Researcher: The target is CcdB, a type II toxin-antitoxin system toxin from Providencia.

Target sequence: MQFIVYEYKRASHYKMFVDVQSDIVDTPGRRMVIPLIESHKLSEKVSHSLFPVVNINGNDYRVMTTELTSVAETVMGDISADIIADTDSIKNAINLMFWGV

Starting minibinder: DEELLFFIRLVRAYLIRSSGIDPENYGEALFDTRNWIKNLEKIVKYLEKVADTEELRSILAEARETLEAARRFYRYLEEKKAAN

The two are predicted to dock like this:
Amino acid sequence: MQFIVYEYKRASHYKMFVDVQSDIVDTPGRRMVIPLIESHKLSEKVSHSLFPVVNINGNDYRVMTTELTSVAETVMGDISADIIADTDSIKNAINLMFWGV
Amino acid sequence: DEELLFFIRLVRAYLIRSSGIDPENYGEALFDTRNWIKNLEKIVKYLEKVADTEELRSILAEARETLEAARRFYRYLEEKKAAN
Repeated sequence: MQFIVYEYKRASHYKMFVDVQSDIVDTPGRRMVIPLIESHKLSEKVSHSLFPVVNINGNDYRVMTTELTSVAETVMGDISADIIADTDSIKNAINLMFWGV
Repeated sequence: DEELLFFIRLVRAYLIRSSGIDPENYGEALFDTRNWIKNLEKIVKYLEKVADTEELRSILAEARETLEAARRFYRYLEEKKAAN
């Protein structure tokens, strides 16, 4: 579900990812996602507009916009959070990263 | 309409992101890219029927460009996989 954060069901470099794919498009068994990393693991010099900060269960994470990828639905585990409130910042980051607008 | 544009741009972001993909992931990338081509083809056909505003014609142009980029990426992956 778009802008819902899931844990990886299998071992991964990242603990969690956010689903960014619109439901109007049919890609059977696959979702486009952006992984999340704990905010303290990135330099504060890394742009917040390009790599937004989101709060999940009291902890700050960075949306790793450059790491946007596609995953099988079978690796999507438990729901960790709903970050629908951060929709605009995440969409803006994607636009800035890949189009400069 | 905003959702169509967002999807088009999301595919384009993926194509840009994937320019240095590891050979072990070529099969998965080919599968994904084929699906996006199919969806982009449907979007282009739909917009060709209904684009009667400057905004919709602009979205159609982005969809066509993204479709061509996806087709080029698909051929690139096929060539790289065959070369291994």

Modeller: All the structures and binding effects here are computed predictions, not laboratory measurements.

Researcher: The first round makes F7R and R17V in the binder's first helix. What happens?

Modeller: Predicted affinity falls. In the starting design, F7 rests against target V25, while R17 forms a salt bridge with target E67 and a hydrogen bond to the backbone of T66. The variant cannot be placed reliably, so its contacts are unknown. Putting a charge beside a nonpolar side chain could hurt, as could removing the salt bridge. The starting design remains the template for further edits.

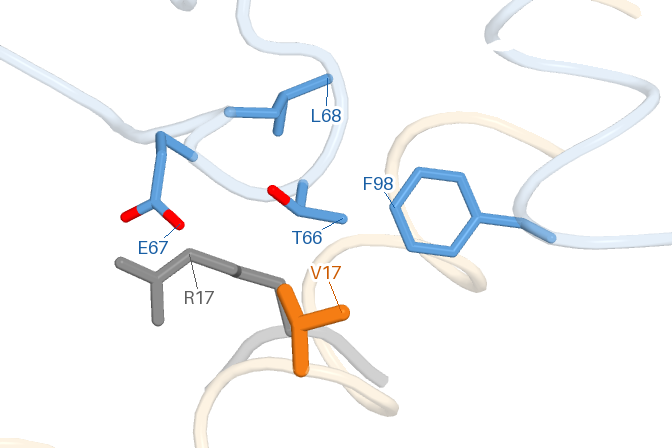
R17V overlaid on the earlier pose, with the old side chain gray, the new one orange, and target T66, E67, L68 and F98 blue. Dashes in these pictures mark polar contacts in a single prediction; a bond that most other predictions lack is treated as absent in the text.

Researcher: What about L4T with R17Q?

Modeller: That is a poorer predicted binder, so neither edit stays. Binder L4 lies against target I24, and threonine offers less nonpolar surface. Glutamine can hydrogen bond but lacks arginine's charge for target E67. With no dependable pose, either explanation is only an inference.

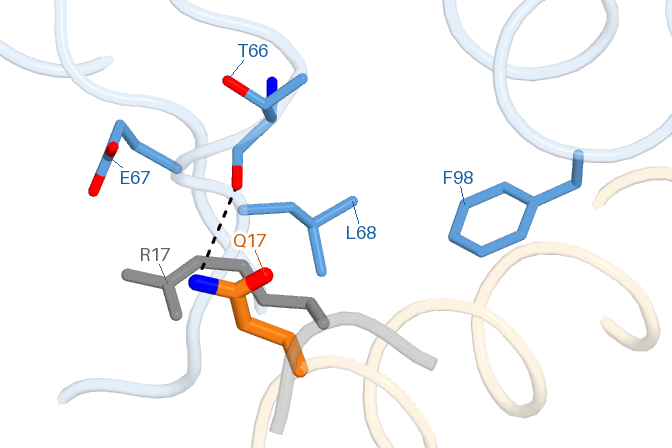
R17Q beside target T66, E67, L68 and F98.

Researcher: And R17H alone?

Modeller: It is predicted to diminish binding, and R17 stays. The new contacts are uncertain, but histidine is shorter and mostly neutral, so it probably cannot reproduce arginine's interactions with target T66 and E67.

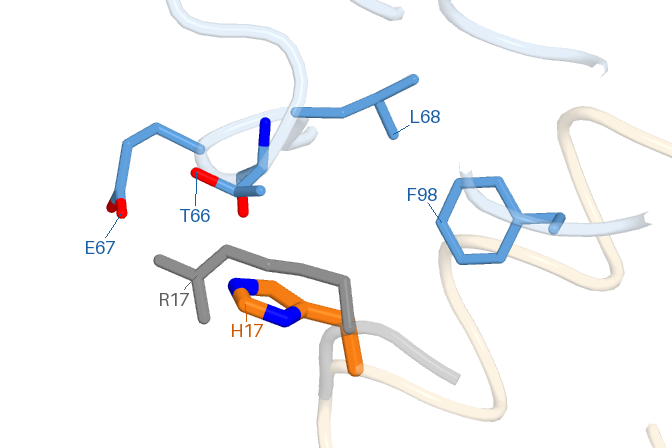
R17H with target T66, E67, L68 and F98.

Researcher: What does W36Y do in the second helix?

Modeller: Predicted affinity rises sharply, and this becomes the template. Tryptophan touches target M32; tyrosine keeps that contact and adds target T27. The smaller ring, with its polar hydroxyl, may fit better between that strand and loop. The first helix's contacts change too: F7 gains target S22, and R9 hydrogen bonds to target N95, while binder L10, R12 and A13 lose contact with target L68, W99 and F98, respectively.

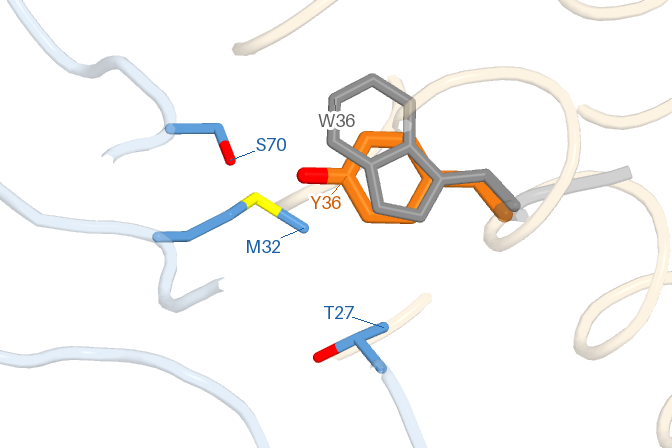
W36Y among target T27, M32 and S70.

Researcher: How does F6E fare?

Modeller: It brings a large predicted loss and is dropped. Binder F6 sits against K91 and I94 on a target helix. Glutamate might seem a partner for lysine, but no trustworthy pose emerges. The site probably needs a ring to cover the isoleucine and the lysine's hydrocarbon stem.

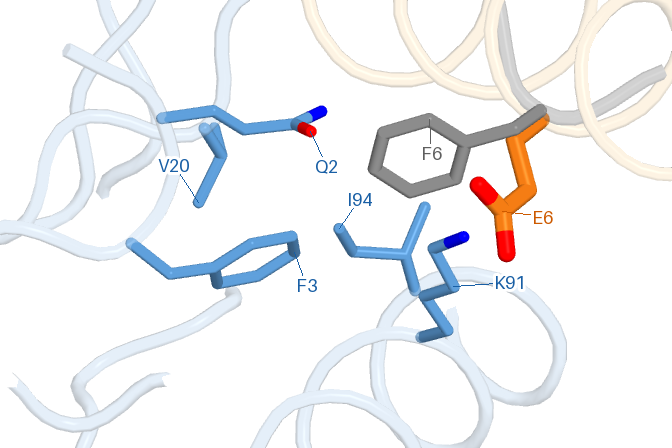
F6E overlaid on the earlier pose, near target F3, V20, K91 and I94.

Researcher: Next come D22P, in the loop after the binder's first helix, and N25E, early in the second.

Modeller: Together they give a predicted gain, and both are carried forward. Neither position holds a steady contact with the target before or after, although binder L10 gains target S22. Proline may stiffen the loop, and glutamate often suits the start of a helix, but the contacts do not settle the cause.

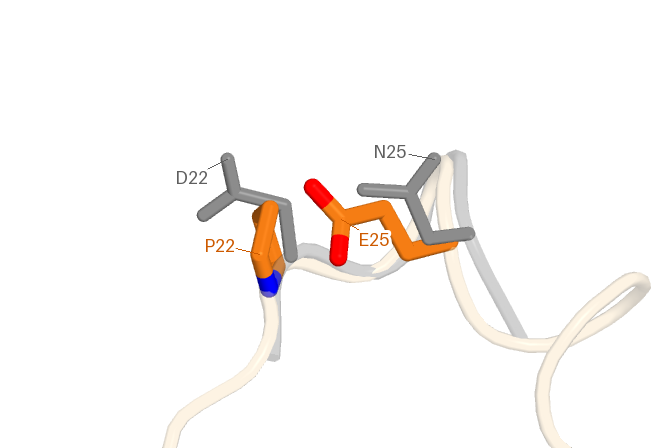
D22P and N25E on the binder.

Researcher: What comes of L4M with N39W?

Modeller: Predicted affinity falls steeply, so the template stands. Binder L4 meets target I24, while N39 touches target V25 and hydrogen bonds to the backbone of D26. The variant's placement is unresolved. Swapping a small amide for bulky tryptophan could break that bond and crowd the loop, though methionine may share the blame.

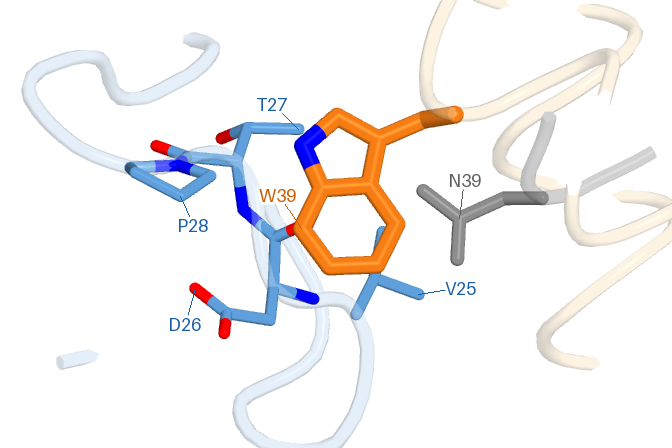
N39W beside target V25, D26, T27 and P28.

Researcher: And I16R in the first helix with L30I in the second?

Modeller: This is a far poorer predicted binder and is set aside. Neither residue steadily touches the target in the template, and the variant has no reliable pose, so contacts do not explain it. Isoleucine branches close to the backbone and might disturb the binder's own packing at position 30.

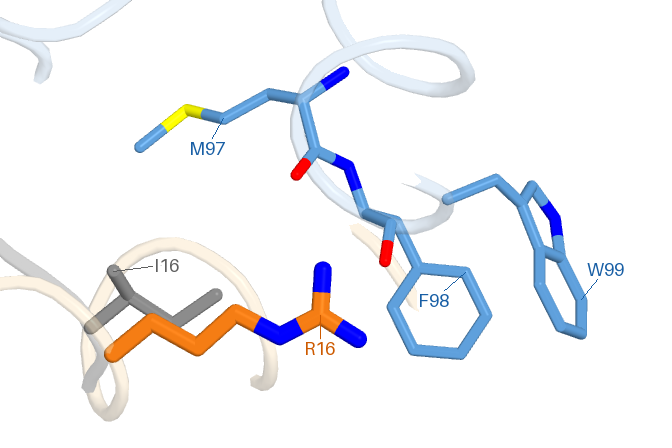
I16R overlaid on the earlier pose, near target M97, F98 and W99.

Researcher: What does R17N give?

Modeller: A predicted loss, so arginine stays. Asparagine keeps the contact with target E67 and adds a hydrogen bond to the backbone of target L68. Elsewhere, binder L10 gains target I94 and binder Y14 loses target S70. A new hydrogen bond is no guarantee of improvement: a long, positive side chain near E67 may matter more, which would fit the valine, glutamine and histidine results too.

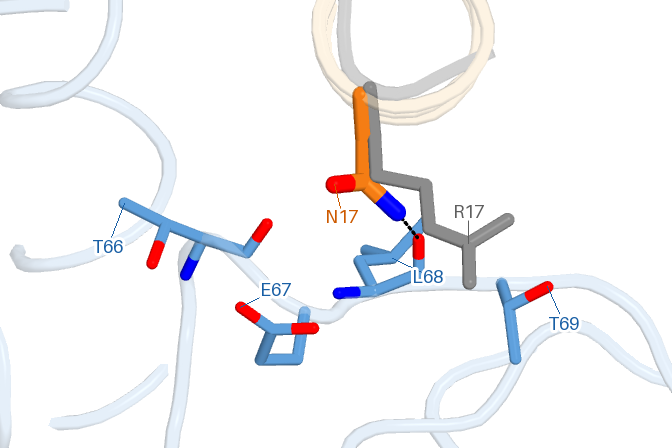
R17N with target T66, E67, L68 and T69.

Researcher: Suppose A13V accompanies I16R.

Modeller: The pair is predicted to diminish binding greatly, and neither is kept. Binder A13 sits against target M97, whereas I16 has no steady partner. The new contacts cannot be read with confidence. Valine may be too bulky for the space alanine occupies, but this round does not isolate it.

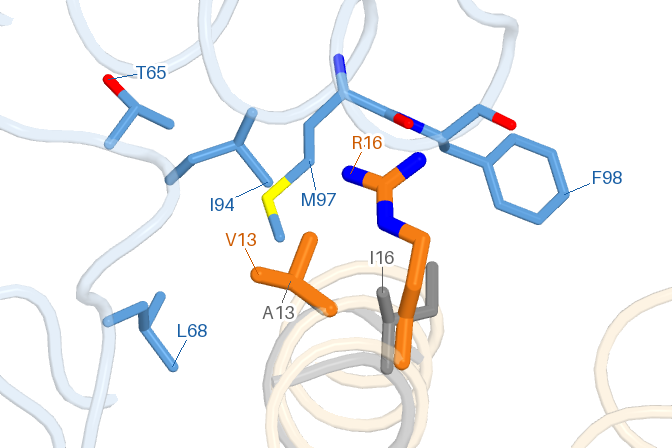
A13V and I16R overlaid on the earlier pose, near target L68, I94, M97 and F98.

Researcher: How about I16R with L56D, in the third helix?

Modeller: Predicted affinity falls a long way, leaving the template unchanged. Neither original residue has a lasting target contact, and the variant finds no convincing pose. The cause may be indirect, since replacing a helical leucine with charged aspartate could destabilize the binder's fold.

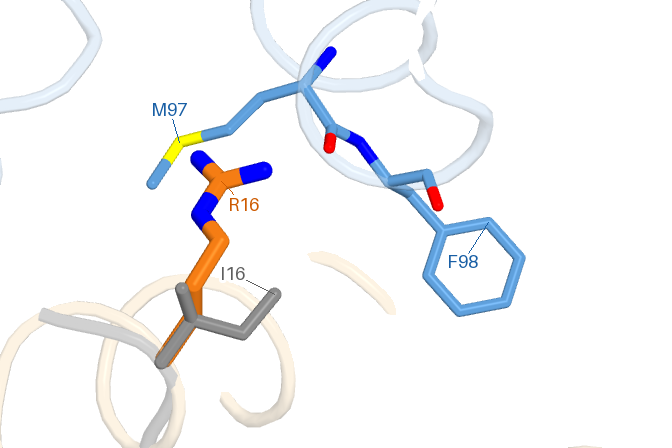
I16R overlaid on the earlier pose, beside target M97 and F98.

Researcher: What follows from D1S and K38R?

Modeller: They make a better predicted binder, which becomes the template. Position 1, at the binder's tip, has no steady target contact either way. Neither does K38, but arginine there just grazes target D26 and P28. Its broad, positive end group may suit that acidic loop, though so faint a contact is thin evidence for crediting either edit.

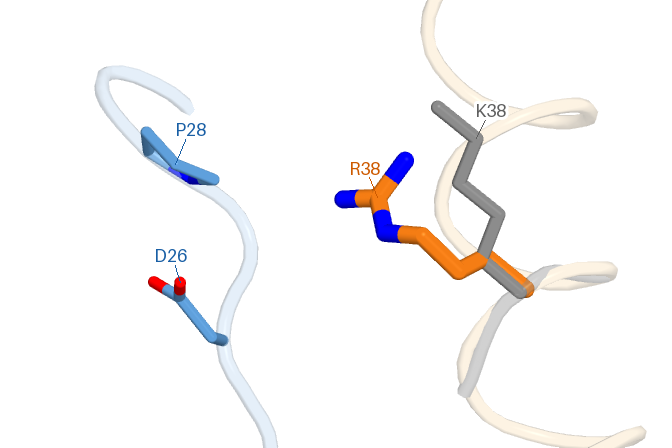
K38R near target D26 and P28.

Researcher: This round combines I16R, I21A and F31I. What is the result?

Modeller: Predicted affinity rises, and all three join the template. Unlike isoleucine, R16 engages the target, hydrogen bonding to the backbone of M97 and lying against F98. Binder loop position 21 still has no steady contact, and I31 only brushes target R30, where F31 rested against it. Binder F6, L10 and Y14 gain target F3, I94 and L68, respectively, while R17 loses its salt bridge to target E67.

The new R16 contacts plausibly help, but I16R also appears in three large predicted losses. Either its companion edits caused those, or its value depends on the surrounding sequence.

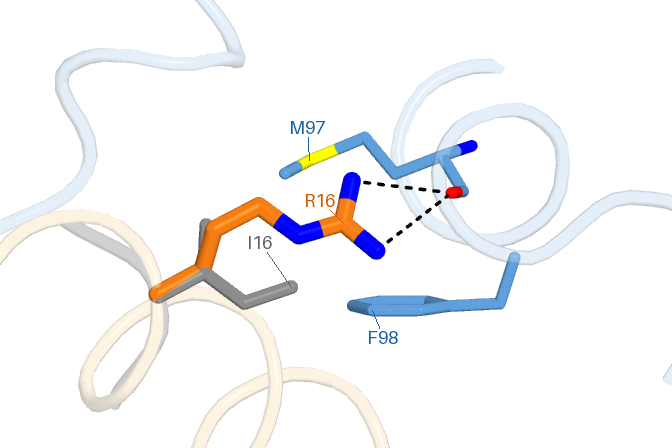
I16R with target M97 and F98.

Researcher: What about F6Y with R38Y?

Modeller: The predicted loss is large, and both are discarded. In the template, F6 nestles among target F3, K91 and I94, and R38 now hydrogen bonds to the backbone of target D26. The variant's pose is uncertain. A hydroxyl at position 6 may be costly to bury, in keeping with the F6E result, or tyrosine at 38 may forfeit the backbone bond.

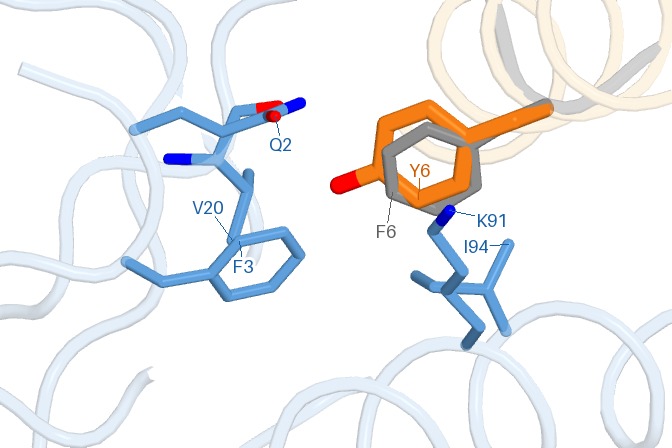
F6Y overlaid on the earlier pose, among target F3, V20, K91 and I94.

Researcher: And N35S by itself?

Modeller: It yields a much poorer predicted binder, so N35 stays. That asparagine, on the binder's second helix, leans on target T27. Serine is also polar but may be too short to reach, although there is no reliable pose to confirm it.

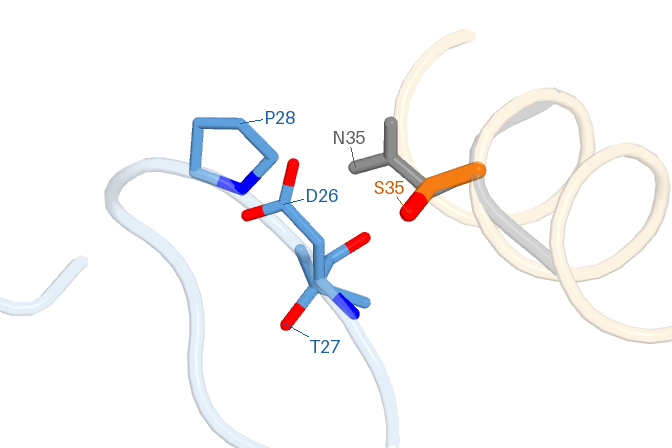
N35S overlaid on the earlier pose, near target D26, T27 and P28.

Researcher: How does F7H compare with the template?

Modeller: Predicted affinity falls sharply, and F7 is retained. Its ring lies across target S22 and V25, while histidine's contacts cannot be established. Histidine is aromatic too, but smaller and more polar. Taken with the round containing F7R, this suggests the patch prefers a large nonpolar face.

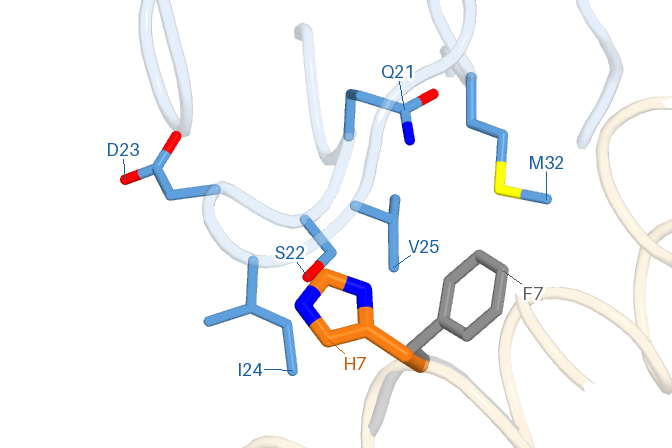
F7H overlaid on the earlier pose, beside target S22, I24, V25 and M32.

Researcher: What happens with Y14I and N39H?

Modeller: They are predicted to diminish binding severely, and the template holds. Binder Y14 spans target L68, T69 and S70, and N39 touches target V25 and bonds to the D26 backbone. The variant cannot be positioned with confidence. Isoleucine may cover too little surface, or histidine, like tryptophan, may be a poor substitute for the amide. The two effects cannot be separated.

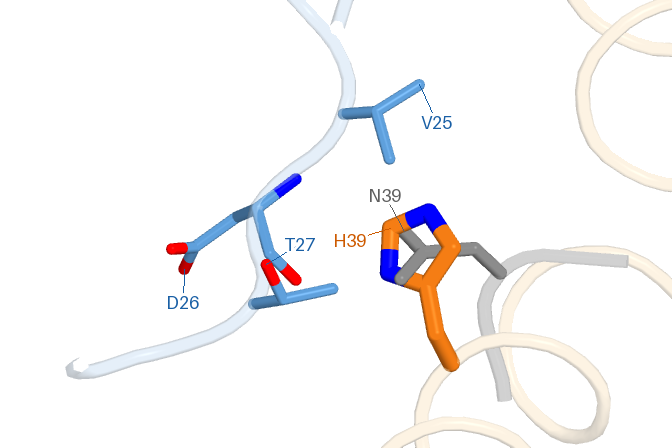
N39H beside target V25, D26 and T27.

Researcher: Which design is best overall?

Modeller: The one carrying D1S, I16R, I21A, D22P, N25E, F31I, W36Y and K38R. It is a far better predicted binder than the start, with a confidently modelled interface.

Final sequence: SEELLFFIRLVRAYLRRSSGAPPEEYGEALIDTRNYIRNLEKIVKYLEKVADTEELRSILAEARETLEAARRFYRYLEEKKAAN

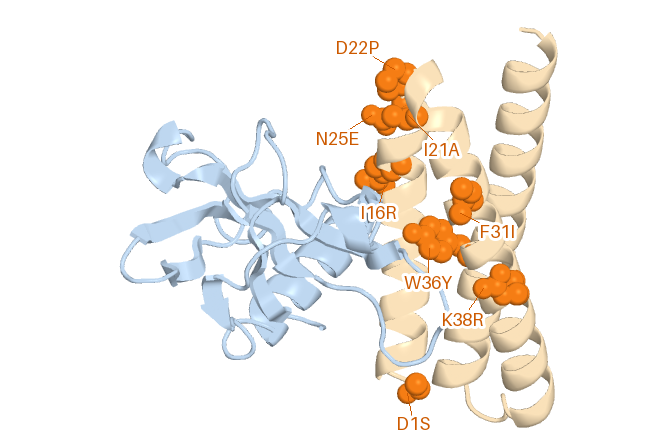
The final complex, with the target pale blue, the binder pale orange, and side chains that differ from the start as orange spheres.

Researcher: So what does this target want from a binder?

Modeller: The predictions favor a largely nonpolar face on the first helix: phenylalanine at 6 against target F3, K91 and I94, and at 7 against target S22 and V25. Binder L10 covers target V20, M32 and I94, though it is never edited. Small A13 and broad Y14 appear to suit their sites, on evidence from paired edits only. Arginine is preferred at 17, beside target E67, and can work at 16, by target M97 and F98.

On the second helix, they favor tyrosine at 36 against target T27 and M32, the clearest gain from a single edit. The target loop from V25 to T27 is met by asparagine at 35 and, with less direct support, asparagine at 39 and arginine at 38. Acidic binder residues E28 and D32 form salt bridges with target R30, although no alternatives are tried there.

The predictions argue against charged or more polar side chains at 6 and 7 and shorter ones at 17 and 35. More tentatively, they disfavor extra bulk at 13 and 39, and edits away from the interface that could unsettle the binder's own helices.